# Editing a nanobody against a Synechocystis DUF4351 protein

The target is a DUF4351 domain-containing protein from an unclassified Synechocystis.

Target sequence: MLQGIERGQKSLLLKQIRHRFGELNAVNLSRIDILTVPQLEQLGEVLLDCSDFAELEQWLAAQSETPERKI

Starting nanobody, numbered sequentially along the chain: QVQLQESGGGLVQAGGSLRLSCAASGRTFSISLVAWFRQTPGKEREFVAAILMRDDYLLYADSVKGRLTISRGNAKNTVSLQMNVLKPDDTAVYYCAATVIDGGRPDVYWGQGTQVTVSS

All structures here are computed, and every effect on binding is a prediction drawn from them, not a measurement.

## L33A

Flagging L33A: probably far looser than the parent sequence. The binder's Leu33, in CDR1, rests against the target's Leu29. Alanine may be too short to keep that hydrophobic contact, though the mutant has no reliable pose to inspect.

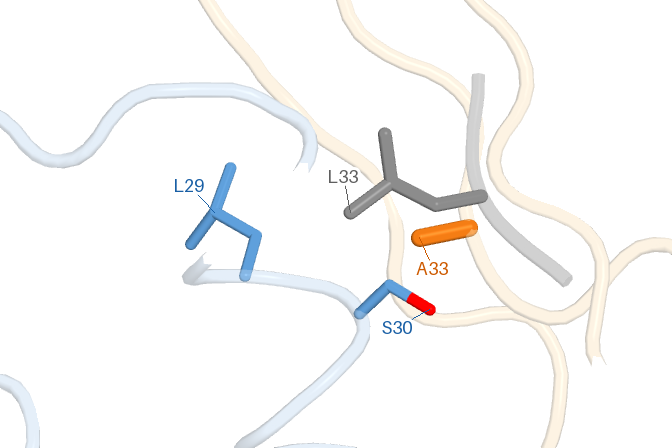
L33A near target Leu29 and Ser30, with the old side chain gray, the new one orange and target residues blue. Only one of the repeated predictions is pictured each time, with dashes for its possible hydrogen bonds; the description keeps to bonds found in a majority of the models.

## V108D

Note on V108D: predicted binding drops sharply. Val108, in the binder's CDR3, lies against the target's Ala26 and Val27, and with aspartate the binder cannot be placed with confidence. A carboxylate held so close to the backbone may suit those nonpolar neighbors poorly.

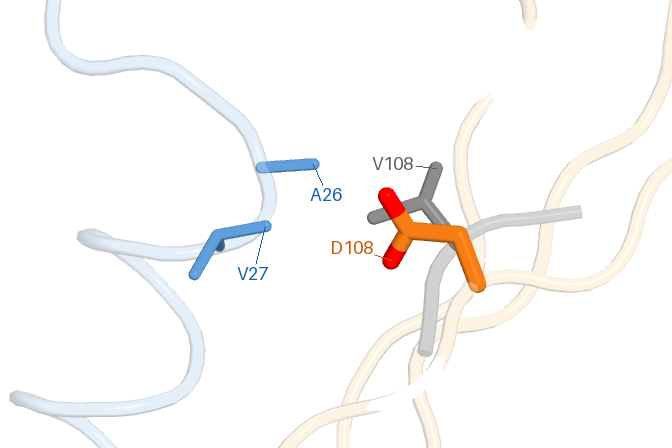
V108D beside target Ala26 and Val27.

## P106D

Modeled binding with P106D worsens greatly. The ring of the binder's Pro106 touches target Val27, Ser30 and Arg31, and also restrains the CDR3 backbone. The mutant's placement is uncertain, but losing that nonpolar surface or that stiffness could outweigh any attraction between aspartate and the arginine.

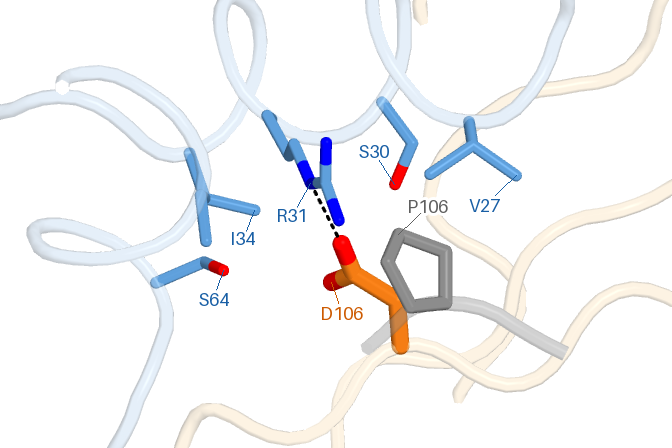
P106D with target Val27, Ser30, Arg31, Ile34 and Ser64.

## G104T

G104T is evaluated for its effect on binding, and the prediction is unfavorable. The binder's Gly104 only grazes target Ser64, and the mutant yields no dependable complex, so contacts explain little. Perhaps CDR3 needs a backbone shape that glycine adopts more easily than threonine.

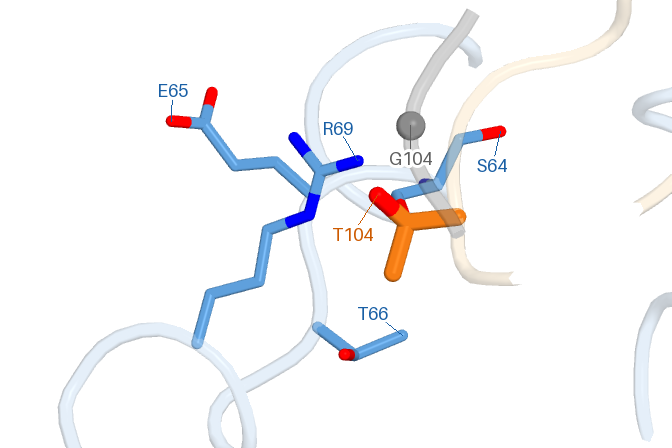
G104T laid onto the parent's pose, near target Ser64, Glu65, Thr66 and Arg69.

## L52V

Should the binder carry L52V, its affinity is expected to fall steeply. Leu52, in CDR2, leans on the target's Lys10 and Asp33, a reminder that charged residues also offer carbon surfaces. Valine may lack the reach, although no trustworthy arrangement emerges to confirm this.

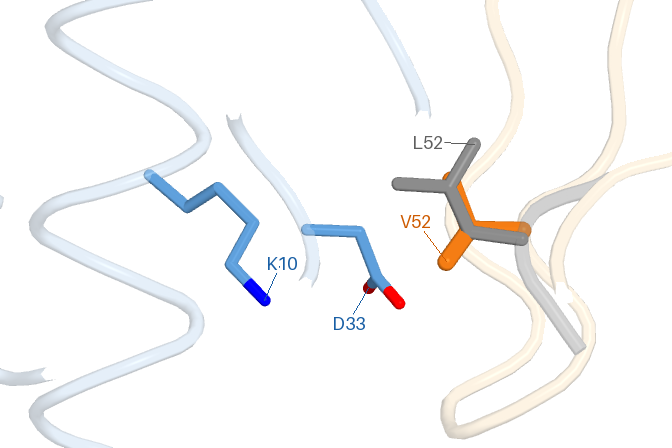
L52V next to target Lys10 and Asp33.

## L33Y

Flagging L33Y: likely much looser than the parent sequence. Tyrosine puts a large ring where the binder's leucine meets target Leu29, and the model finds no convincing fit. Together with the alanine result, this suggests a space that tolerates only a limited range of sizes.

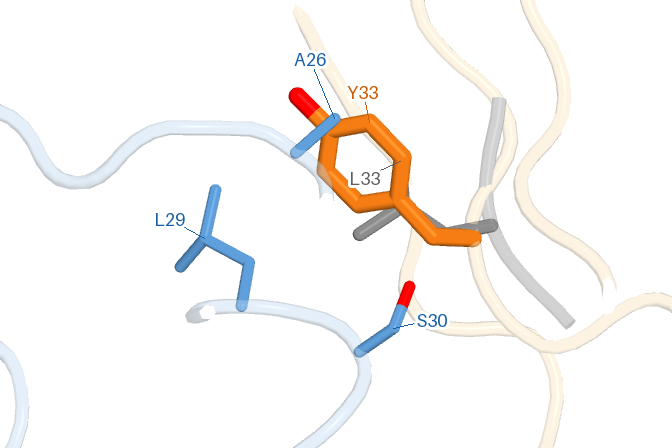
L33Y near target Ala26, Leu29 and Ser30.

## R54L

Note on R54L: computed binding goes down. The binder's Arg54, in CDR2, forms a salt bridge with target Glu6 and a hydrogen bond to the backbone of target Asp33, while sitting near the like-charged Lys10. Leucine would relieve that repulsion but can make neither polar interaction, a plausible reason for the loss. Its binding geometry is unresolved.

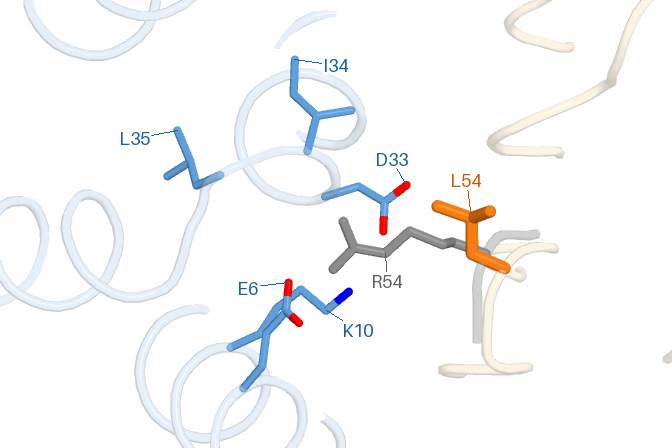
R54L laid onto the parent's pose, with target Glu6, Lys10, Asp33, Ile34 and Leu35.

## D55V

Predicted binding with D55V worsens severely. The binder's Asp55 forms salt bridges with target Arg7 and Lys10, and its backbone hydrogen-bonds to Arg7. Valine gives no credible docking. Pairing with these positive charges probably matters more than the aspartate's awkward closeness to the target's Asp33.

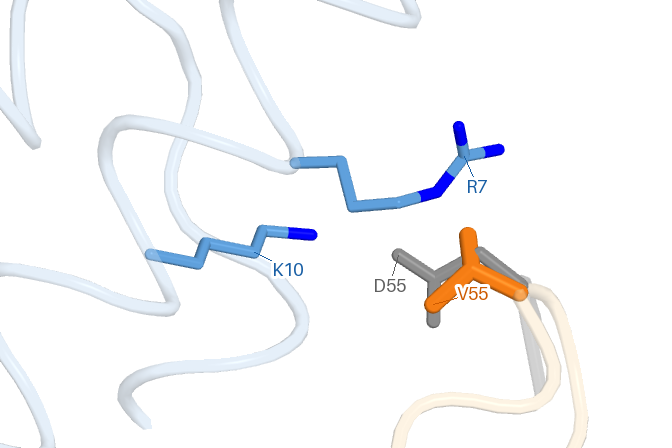
D55V facing target Arg7 and Lys10.

## S32I

S32I is assessed next, and the computed call is strongly unfavorable. Ser32, in the binder's CDR1, just brushes target Ser30 and Asp33. The mutant does not settle into a clear position, possibly because a branched hydrocarbon crowds these polar groups and offers them no hydrogen bond. The starting design is still the parent sequence.

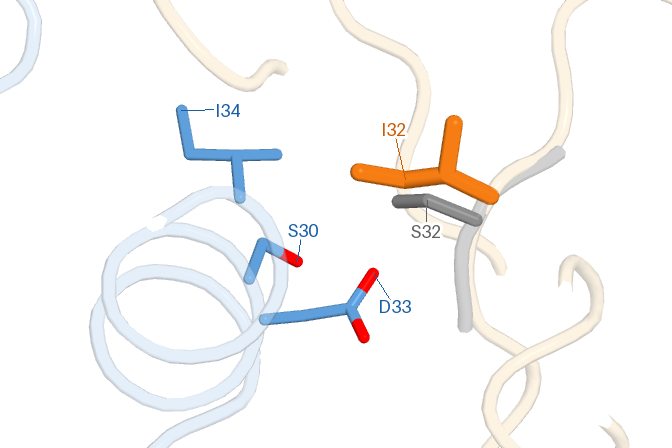
S32I near target Ser30, Asp33 and Ile34.

## S32N

Should the binder carry S32N, its affinity is predicted to rise greatly. Where serine makes only glancing contact, asparagine hydrogen-bonds to target Ser30 and Asp33. Its amide reaches farther and can both donate and accept, which likely explains the gain. Set against isoleucine, it suggests that added length pays here when it ends in a polar group. This mutant becomes the parent sequence.

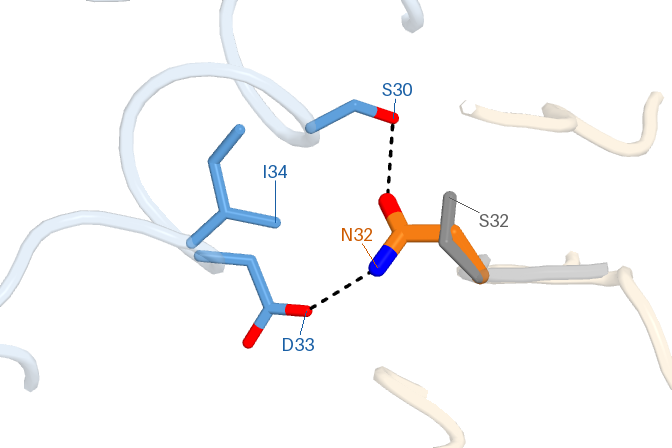
S32N near target Ser30, Asp33 and Ile34.

## T99F

Flagging T99F: probably much weaker than the parent sequence. Thr99, in the binder's CDR3, sits against target Ala26 and Ser30 and hydrogen-bonds to the latter. Phenylalanine adds contact with target Val27 but gives up that bond, and the whole binder shifts.

Binder Leu52 and Tyr57 now reach target Leu29, and binder Asn32 bonds to the backbone of target Ser30. In exchange, binder Phe47 leaves target Glu23, binder Leu52 leaves target Lys10, and binder Asp55 loses its backbone bond to target Arg7. The bulky ring seems to buy local contact at the expense of the wider fit.

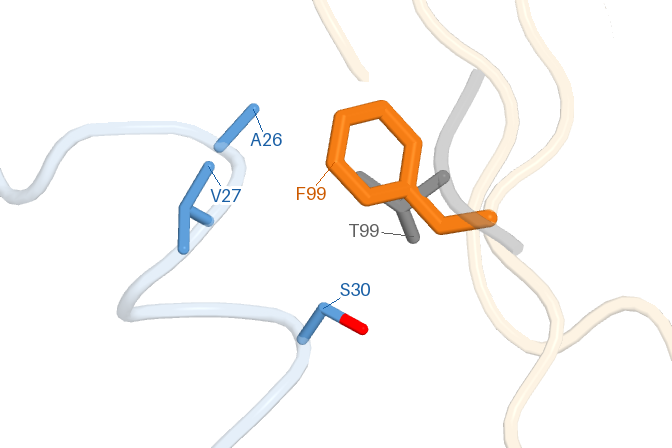
T99F against target Ala26, Val27 and Ser30.

## Y57F

Note on Y57F: predicted binding stays roughly put. The binder's Tyr57, in CDR2, lies along target Arg7, Ser11 and Leu14 and hydrogen-bonds to Ser11. Phenylalanine drops the bond, keeps the packing and also touches target Lys10. Either the hydroxyl contributes little or the new contact compensates. The parent keeps tyrosine.

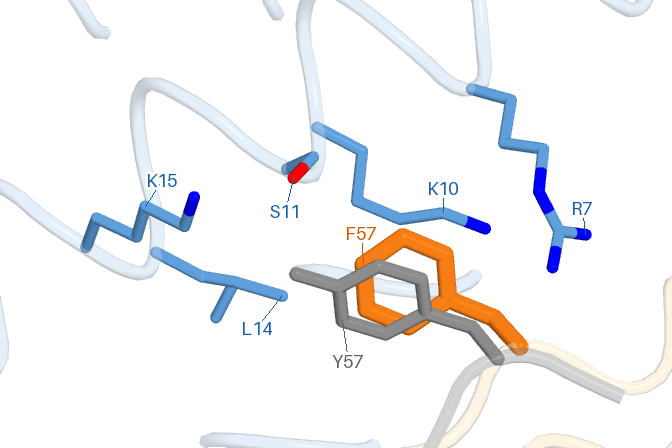
Y57F with target Arg7, Lys10, Ser11, Leu14 and Lys15.

## R54L with Asn32 present

Modeled binding with R54L, now made in the S32N parent, worsens greatly. Leucine again removes the binder's means of bonding to target Glu6 and the Asp33 backbone, and again the complex is poorly defined. The added hydrogen bonds in CDR1 apparently cannot make up for a nonpolar side chain here.

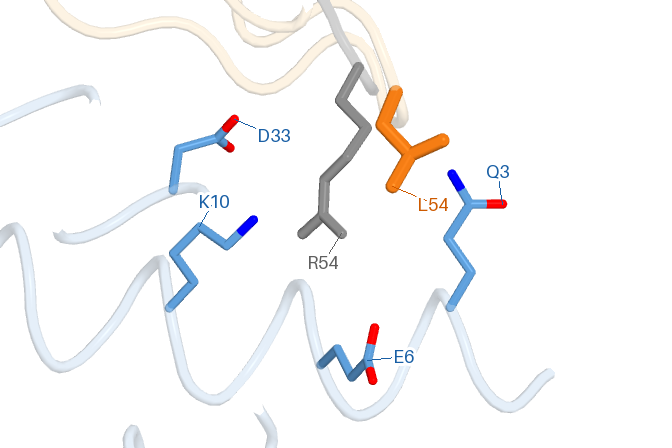
R54L near target Gln3, Glu6, Lys10 and Asp33.

## L33V

L33V is evaluated, and the prediction is favorable. Binder Leu33 contacts target Leu29 and Ser30 in this parent, and valine keeps both while adding target Asp33. Binder Asn32 gains a hydrogen bond to the target's Ser30 backbone, although binder Leu59 loses touch with target Leu29. Valine may let CDR1 sit closer while still filling space that alanine would leave empty. The parent sequence becomes S32N+L33V.

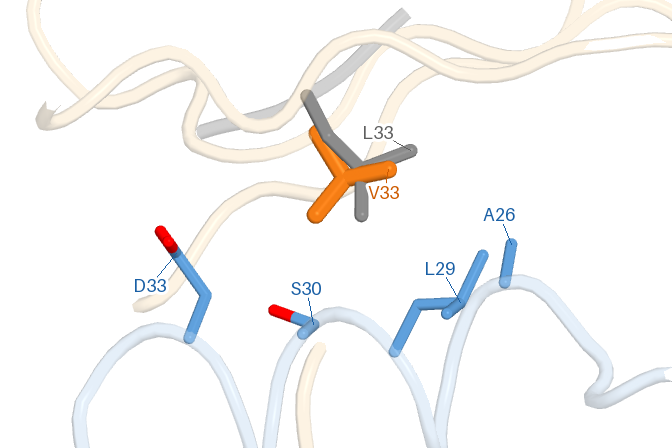
L33V among target Ala26, Leu29, Ser30 and Asp33.

## R54N

Should the binder carry R54N, its affinity is expected to hold about steady. Asparagine gives up arginine's salt bridge to target Glu6, and binder Asp55 loses its own to target Arg7. Yet the hydrogen bond to the target's Asp33 backbone survives, and Asn54 also bonds to that residue through its own backbone. Compared with leucine, this suggests that hydrogen bonding matters more here than positive charge. The parent keeps arginine.

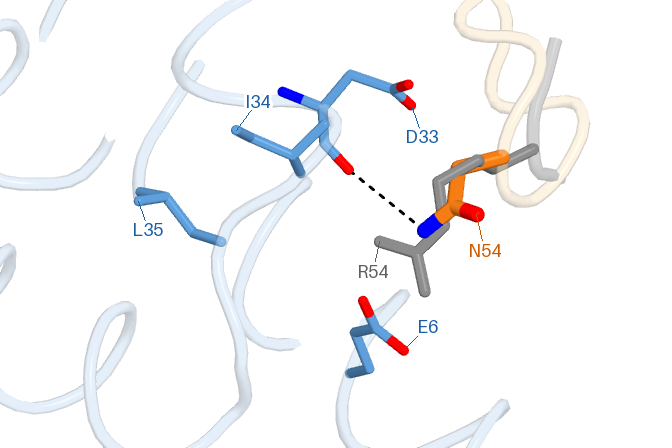
R54N with target Glu6, Asp33, Ile34 and Leu35.

## V108E

Flagging V108E: probably tighter than the parent sequence. The binder's valine touches target Ala26 in this parent, whereas glutamate lies against target Val27. Binder Val33 picks up target Ala26, binder Thr99 reaches target Val27, and binder Arg54 gains a salt bridge with target Asp33. Repulsion between binder Arg105 and target Arg31 disappears. In return, binder Asn32 loses its bond to the target's Ser30 backbone, and binder Pro106 leaves target Val27.

Glutamate makes no salt bridge with the target, so the benefit may come from these adjustments. Its extra methylene might allow packing while holding the charge farther out than aspartate can, though aspartate was tried in a different parent. The parent sequence becomes S32N+L33V+V108E.

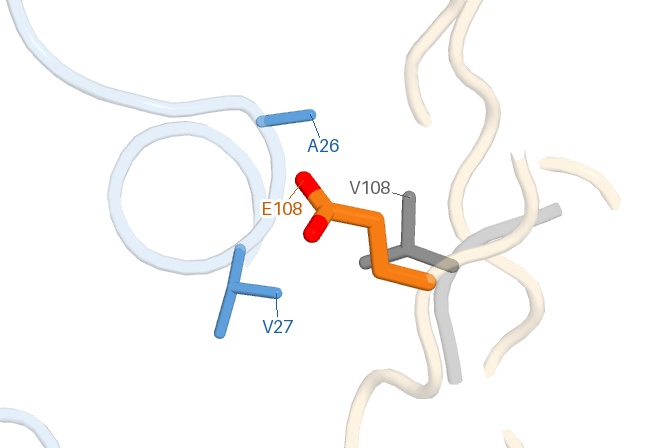
V108E beside target Ala26 and Val27.

## V33T

Note on V33T: predicted binding goes down. The binder's Val33 nestles against target Ala26, Leu29 and Ser30. Threonine, similar in shape, keeps the first two contacts and hydrogen-bonds to Ser30. Binder Pro106 regains target Val27, but binder Arg54 loses its salt bridge with target Asp33. The new bond may not repay that loss and the cost of placing a hydroxyl among nonpolar neighbors. Valine stays.

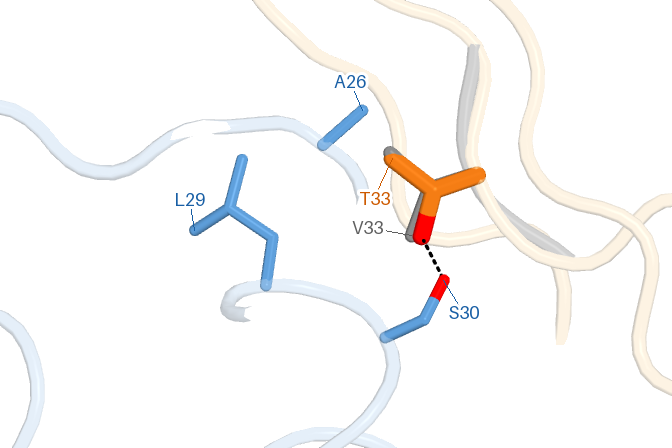
V33T among target Ala26, Leu29 and Ser30.

## The resulting design

The best design carries S32N+L33V+V108E. It has a confidently modeled interface and is predicted to bind far better than the starting nanobody.

Final sequence: QVQLQESGGGLVQAGGSLRLSCAASGRTFSINVVAWFRQTPGKEREFVAAILMRDDYLLYADSVKGRLTISRGNAKNTVSLQMNVLKPDDTAVYYCAATVIDGGRPDEYWGQGTQVTVSS

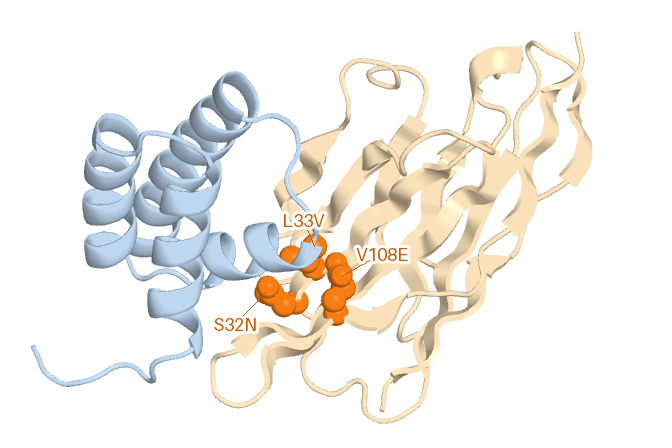
The whole final complex, with the target pale blue, the binder pale orange and side chains that differ from the start as orange spheres.

## What the target wants from a binder

Along the target helix from Ala26 to Ile34, the predictions favor close-fitting side chains with well-placed polar groups. At binder position 32 they prefer asparagine, bonding to target Ser30 and Asp33. At 33 they prefer compact, nonpolar valine against target Ala26, Leu29 and Ser30. In CDR3 they favor keeping Thr99, Gly104 and Pro106, with glutamate at 108 beside target Val27.

Across target Glu6, Arg7, Lys10, Ser11, Leu14 and Asp33, they favor CDR2 with leucine at 52, a hydrogen-bonding arginine or asparagine at 54, aspartate at 55 and an aromatic ring at 57. Binder Phe47, Leu59, Tyr60, Ile101 and Arg105 also touch the target, but their preferences are untested.

The predictions argue against nonpolar replacements at binder positions 32, 54 and 55, aromatic bulk at 33 or 99, alanine or threonine at 33, a shorter side chain at 52, threonine at 104, and aspartate at 106 or 108.